# Changes to a helical minibinder against an RCK C-terminal domain

The starting design was an 89-residue helical minibinder that laid its second and third helices against the target, an RCK C-terminal domain-containing protein from an unclassified Hydrotalea.

Target sequence: MATIVSKPDVVAFIDYLTGHEDESMNIESVGYEQLPAAIRNSTLQQIMDWQKTGVNCIGIKQKNGRFLINPPENTVISDGMKLIILGSKQQIHKMKLNLG

Starting binder sequence: HDAAEDAEIERDIRRLAPPLQKIVRLMGRIIPNKVEEQPDDEKLAENLEFIIETAEAAAEYLGYSAADRRAVRRTLEKIRRRALRRRHQ

All structures and binding effects described here are model predictions, and experiments might show otherwise.

On the binder's second helix, Ile23, Leu26, Met27 and Ile30 covered target Leu17, Met25 and Ile27, while Lys34 and Glu37 formed salt bridges with target Glu28 and Lys89. On its third helix, Phe50, Ala57 and Tyr61 lay along target strands bearing Phe67, Ile69 and Ile84, and Ala58 and Leu62 faced a target helix bearing Val10, Phe13 and Ile14. Each mutant was made from, and compared with, the best design so far, called the baseline.

1. The sequence containing A58L was predicted to bind the target more tightly. On the binder's third helix, Ala58 had touched target Phe13, whereas leucine reached Ile69 on a target strand. The longer side chain probably filled hydrophobic space that a methyl group left open. This mutant became the baseline.

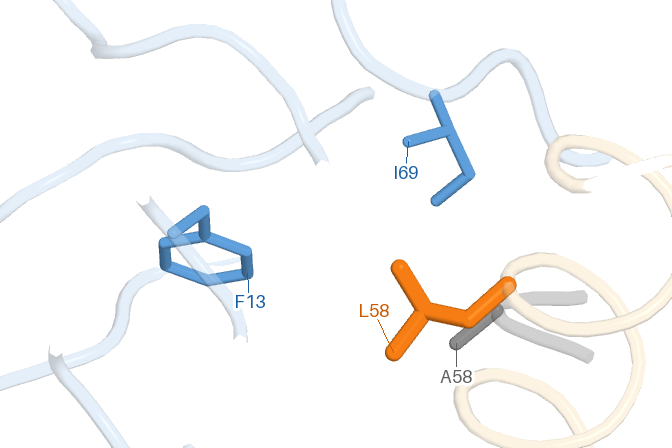
A58L beside target Phe13 and Ile69, with the old side chain in gray, the new one in orange and target residues in blue. The close-ups each come from a single predicted structure, whose polar contacts are dashed; the discussion ignores those that don't recur across predictions.

2. I30V registered as neutral for predicted affinity. The shorter side chain on the second helix kept target Asn26 and Ile27 but let go of Met25. Binder Asn33 gained a hydrogen bond to that methionine's backbone, while binder Lys34 and Glu37 lost bonds to target Asn26 and Lys89. The small hydrophobic trim seemed tolerable, but it was not kept.

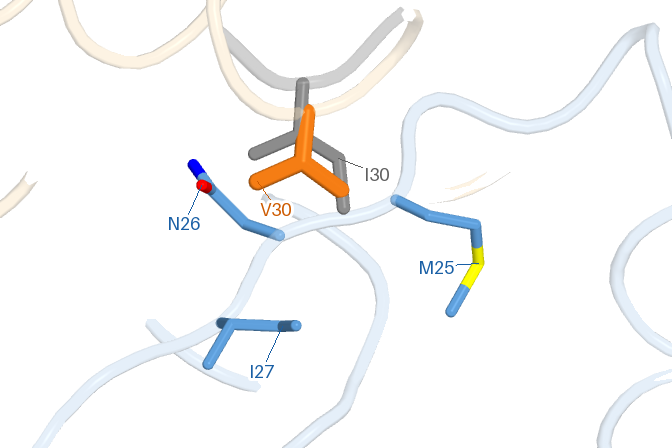
I30V with target Met25, Asn26 and Ile27.

3. The P19D/N47E mutant's modelled grip on the target was tighter than before. Neither original residue had made a steady contact. Binder Asp19 now only grazed target Val11, and binder Glu47 sat near the like charge of target Glu28, so the contacts do not explain the gain. Both changes were carried forward.

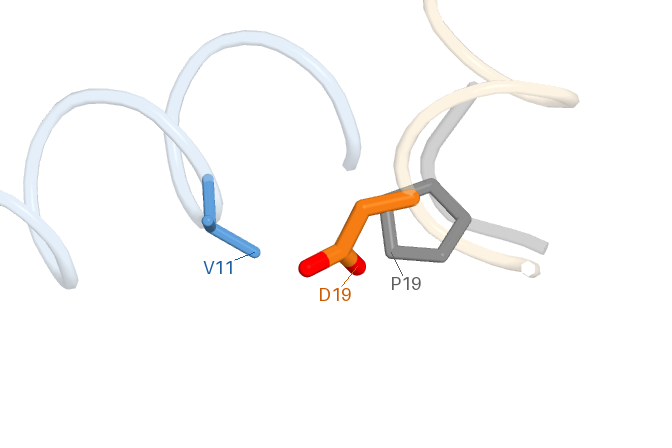
P19D with target Val11.

4. With L26F/F50L/L62A, predicted engagement of the target improved over the baseline. Binder residue 26 exchanged target Leu17 for Ile14, Thr18 and Leu86, its ring spanning from helix to strand. Binder Leu50 gave up target Ile27, Lys61 and Ile84, but kept Ser29 and Phe67 and added Glu28. Binder Ala62 sat against target Val10, where leucine had only brushed Lys7 and Val11.

Binder Asp19, Lys22 and Ile23 also settled against target Val10 or Val11. Moving bulk from two positions to another may have seated the helices better, though no single change can take the credit. The triple mutant became the baseline.

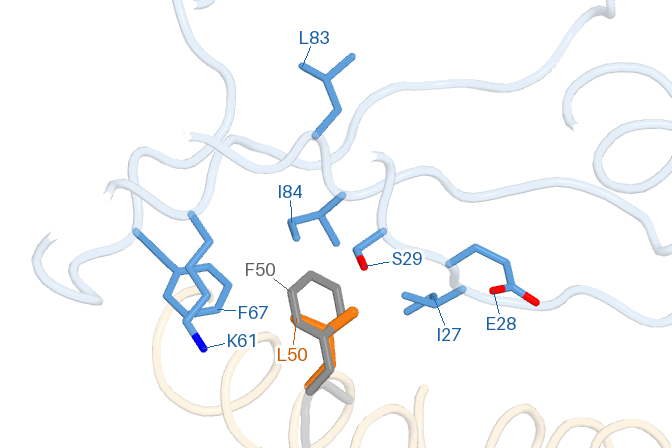
F50L with target Ile27, Ser29, Lys61, Phe67, Ile84 and neighbouring residues.

5. According to the model, A62G left recognition of the target intact. Without its methyl group, binder residue 62 only skimmed target Val10, but binder Tyr61 picked up that contact and binder Tyr64 hydrogen-bonded to target Lys7. These gains may have offset the loss. Alanine stayed.

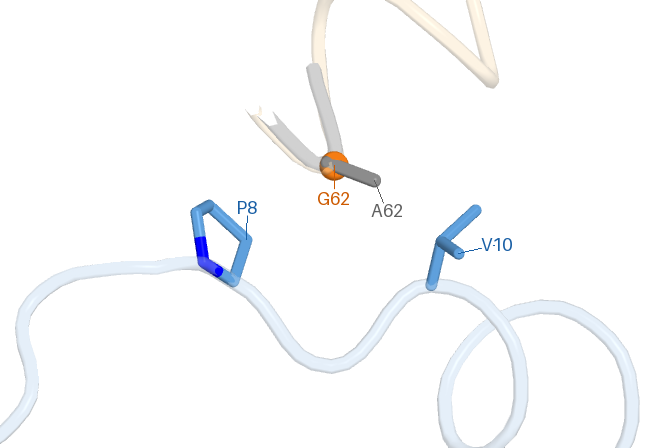
A62G with target Pro8 and Val10.

6. The sequence containing I23V was predicted to bind about as tightly as the baseline. Valine on the second helix still met target Val10 and also touched Ile14, so either branched hydrophobic residue appeared to suit this patch. The salt bridge from binder Glu37 to target Lys89 disappeared without evident cost. Ile23 was retained.

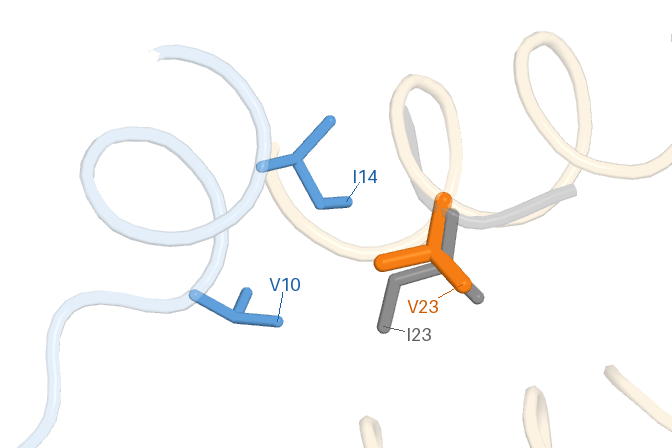
I23V with target Val10 and Ile14.

7. E53S made no appreciable difference to computed affinity. Serine on the third helix kept the contact with target Phe67 but lost the glutamate's salt bridge to target Lys61. That pair probably contributed little, as is common when charges can be solvated by water instead. The baseline stood.

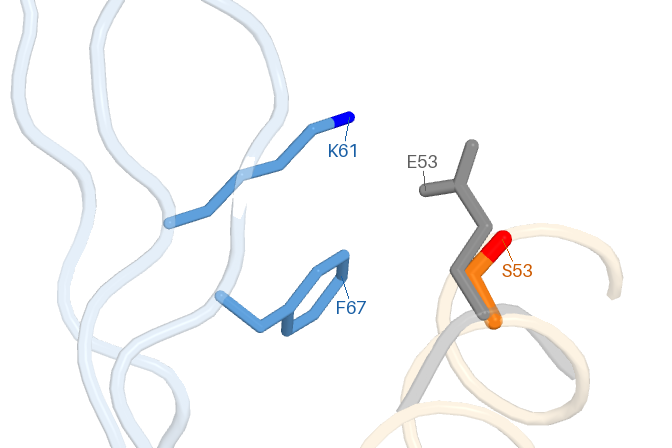
E53S with target Lys61 and Phe67.

8. The F26Q/E47R mutant had a looser predicted grip. Binder Gln26 hardly reached target Ile14 and Thr18 and lost Leu86. Binder Arg47 turned the repulsion with target Glu28 into a salt bridge, but came near the like charge of target Lys96. Putting a polar amide in place of the hydrophobic ring was a plausible cause, though not an isolated one. Neither change was kept.

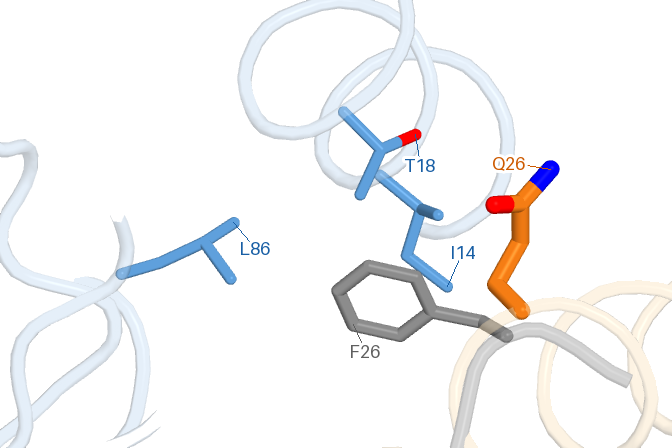
F26Q with target Ile14, Thr18 and Leu86.

9. I23P/E37L sharply reduced modelled engagement of the target. The binder shifted, its Pro23 lost target Val10, and its Leu37 could not form a salt bridge with target Lys89. That bridge had also vanished in neutral mutants, so suspicion falls more on the proline, which lacks a backbone amide hydrogen and could distort the second helix. The pair was discarded.

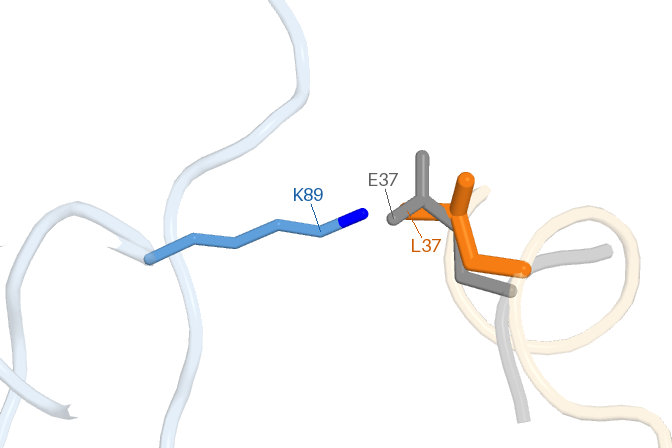
E37L with target Lys89, the old binder superimposed on the new pose.

10. By the model's account, D19L/T54V/A62L impaired recognition. Binder Leu19 and Leu62 both met target Ile14 in place of Val10, and binder Val54 exchanged target Ile58 for Phe67 and Ile84. The pose moved, taking binder Phe26 off target Ile14. Added hydrophobic bulk may have pushed the helices from their seat, and the baseline was retained.

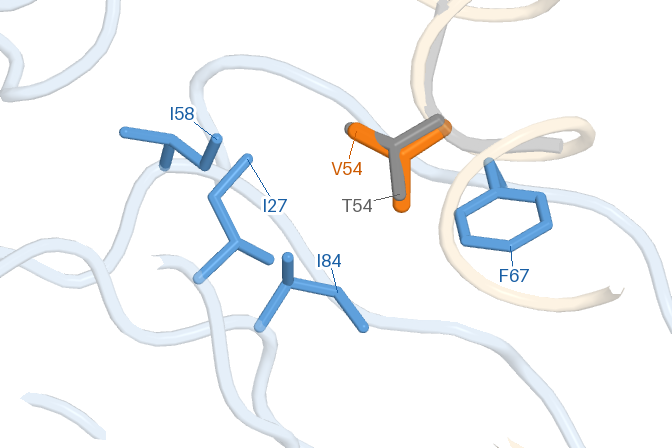
T54V with target Ile27, Ile58, Phe67 and Ile84.

11. The sequence containing F26G/A62G was expected to bind more loosely. Binder Gly26 lost the ring's contacts with target Ile14, Thr18 and Leu86, and binder Gly62 left target Val10. Since A62G alone had been neutral, F26G was the likelier cause, both emptying a hydrophobic site and making the helix more flexible. The mutant was set aside.

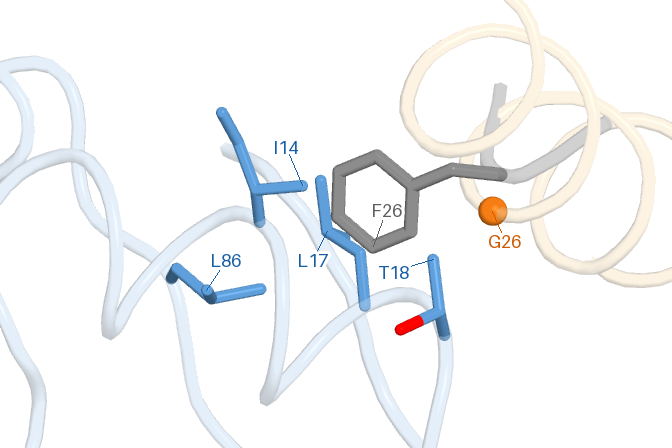
F26G with target Ile14, Leu17, Thr18 and Leu86.

12. F26Y/K34L/E47D registered a loss of predicted affinity. Binder Tyr26 kept target Thr18 and Leu86 but traded Ile14 for Leu17. Binder Leu34 forfeited the lysine's hydrogen bonds to target Asn26 and the Ile27 backbone, along with its salt bridge to Glu28. Binder Asp47 gained hydrogen bonds to target Ser29. Either the added hydroxyl or the lost lysine could have outweighed that gain, and nothing was carried forward.

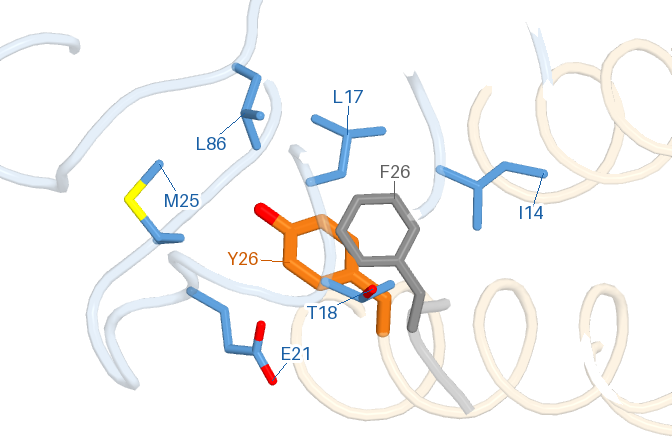
F26Y with target Ile14, Leu17, Thr18, Leu86 and neighbouring residues.

13. The F26M/M27I mutant's computed grip was about the same as before. Binder Met26 held only target Ile14, and binder Ile27 touched target Ile27 more lightly than methionine had. Position 26 therefore seemed not to require a ring, perhaps because a long hydrophobic chain could still cover the target's Ile14. The baseline was unchanged.

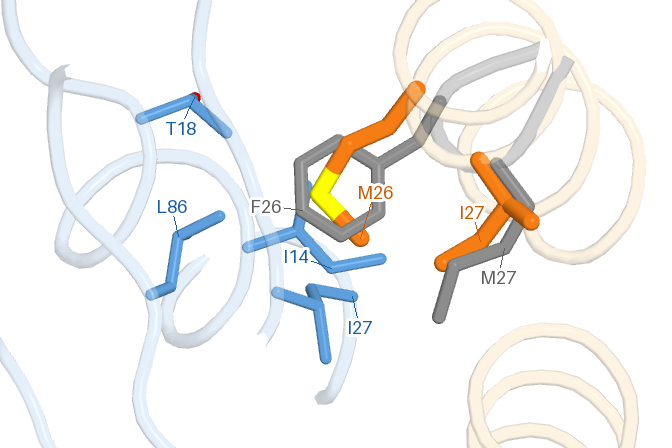
F26M and M27I with target Ile14, Thr18, Ile27 and Leu86.

14. Under D19N/I30K, predicted engagement fell far below the baseline. Binder Asn19 lost target Val10 and only brushed Val11 and Ile14. Binder Lys30 still lay against target Ile27 and hydrogen-bonded to the Met25 backbone, while binder Phe26 slipped from target Ile14 to Leu17. A charge at a hydrophobic contact may have been costly, although the two changes were not separated. Both were dropped.

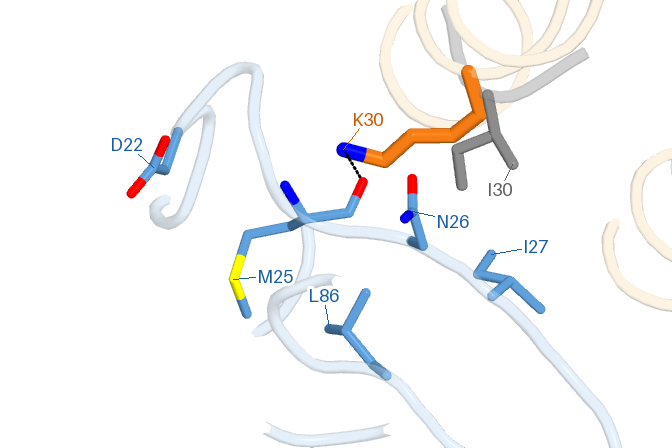
I30K with target Met25, Asn26, Ile27 and nearby Asp22 and Leu86.

15. The model indicated that F26L/E53A/L58D severely impaired recognition. It could not place the binder reliably, so there were no new contacts to read. Leucine at binder position 26 had served in earlier baselines, and position 53 had tolerated serine. That points to binder Asp58, a carboxylate where leucine had nestled among target Val10, Phe13 and Ile69. The baseline stood.

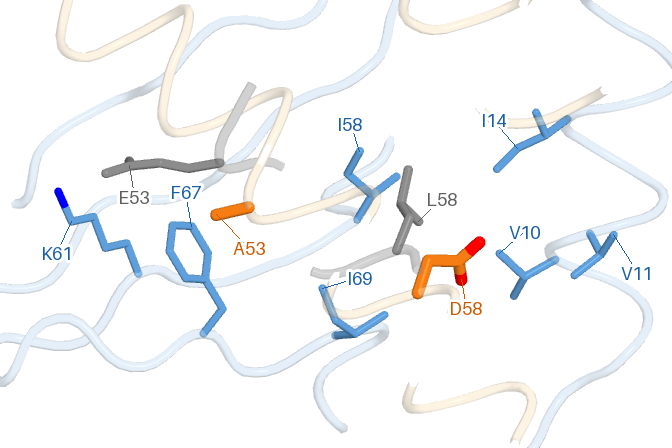
L58D and E53A with target Val10, Lys61, Phe67, Ile69 and surrounding residues.

16. The sequence containing T54W was predicted to bind with essentially unchanged tightness. Threonine on the third helix had touched only target Ile58, whereas tryptophan also reached Leu17, Ile27, Phe67 and Ile84 and hydrogen-bonded to the Ile58 backbone. However, the pose shifted, and binder Asp19 and Lys22 left target Val11. The gains and losses may have cancelled, and threonine stayed.

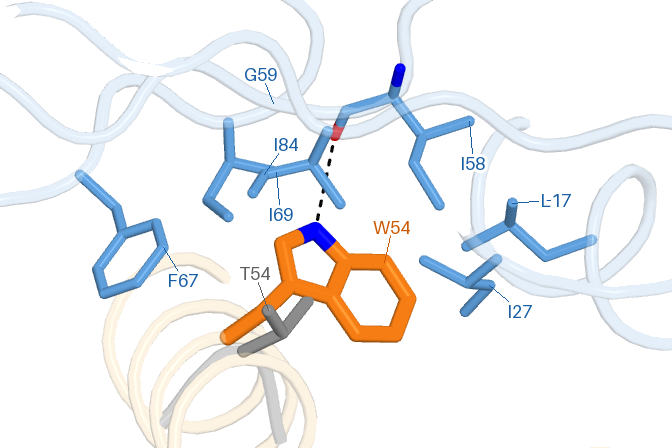
T54W with target Leu17, Ile27, Ile58, Phe67, Ile84 and neighbouring residues.

17. T54I/L58A came out with lower computed affinity. Binder Ile54 moved from target Ile58 to Phe67 and Ile84, while binder Ala58 lost target Val10 and made only glancing contact with Phe13 and Ile69. Undoing the earlier gain at position 58 probably accounted for some of the decline, though the isoleucine may have contributed. Neither change was kept.

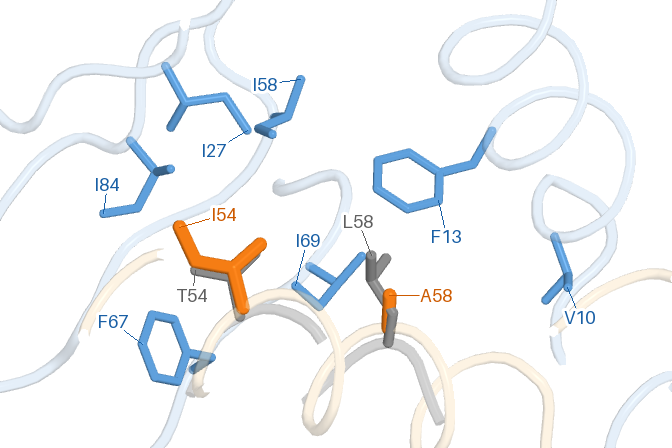
T54I and L58A with target Val10, Phe13, Ile58, Phe67, Ile69, Ile84 and nearby Ile27.

18. The E37Q/E53D/Y61R mutant's modelled grip was looser than before. Binder Gln37 and Asp53 lost the salt bridges to target Lys89 and Lys61, though Gln37 gained hydrogen bonds to target Asn26 and the Ser24 backbone. Binder Arg61 touched target Val10 and Ile69 but lacked the tyrosine's contact with Pro8 and hydrogen bond to Asn70. Each bridge had seemed dispensable separately, making the tyrosine's loss a reasonable suspect. The baseline was retained.

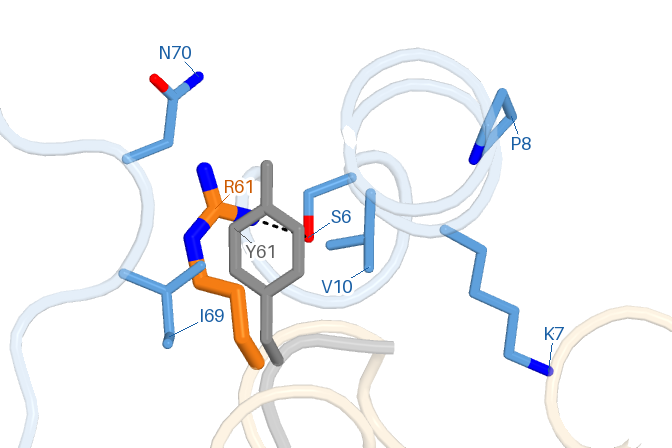
Y61R with target Pro8, Val10, Ile69, Asn70 and nearby Ser6 and Lys7.

The best design overall was the fourth mutant, which carried P19D/L26F/N47E/F50L/A58L/L62A relative to the start. It was predicted to bind far better than the starting design, with a confidently modelled interface.

Final binder sequence: HDAAEDAEIERDIRRLAPDLQKIVRFMGRIIPNKVEEQPDDEKLAEELELIIETAEALAEYAGYSAADRRAVRRTLEKIRRRALRRRHQ

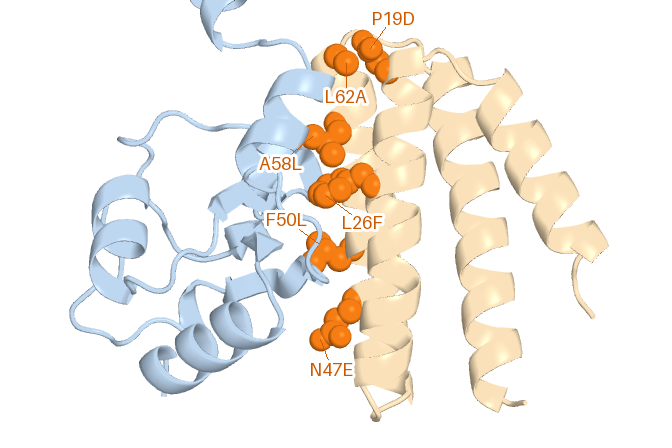
The whole final complex, with the target in pale blue, the binder in pale orange and side chains that differ from the start as orange spheres.

Against this target, the predictions favored well-fitted hydrophobic side chains across its helix and neighbouring strands. The clearest case was leucine at binder position 58, among target Val10, Phe13 and Ile69. Binder position 26 suited phenylalanine, or methionine in the one pairing tried, against target Ile14. Isoleucine or valine served at binder positions 23 and 30, with leucine at 50 and a small residue at 62. Binder Lys34, bonded to target residues 26 to 28, and Tyr61, bonded to target Asn70, looked worth keeping, although neither was changed alone. Binder Asp19 and Glu47 helped as a pair for reasons that remained unclear.

The salt bridges to target Lys61 and Lys89 seemed individually optional, and extra bulk at binder position 54 brought no predicted gain. On the evidence of combined changes, the predictions favored avoiding charge at binder positions 30 and 58, glycine or polar groups at 26, proline at 23, and added bulk that moves the binder off target Val10 and Val11.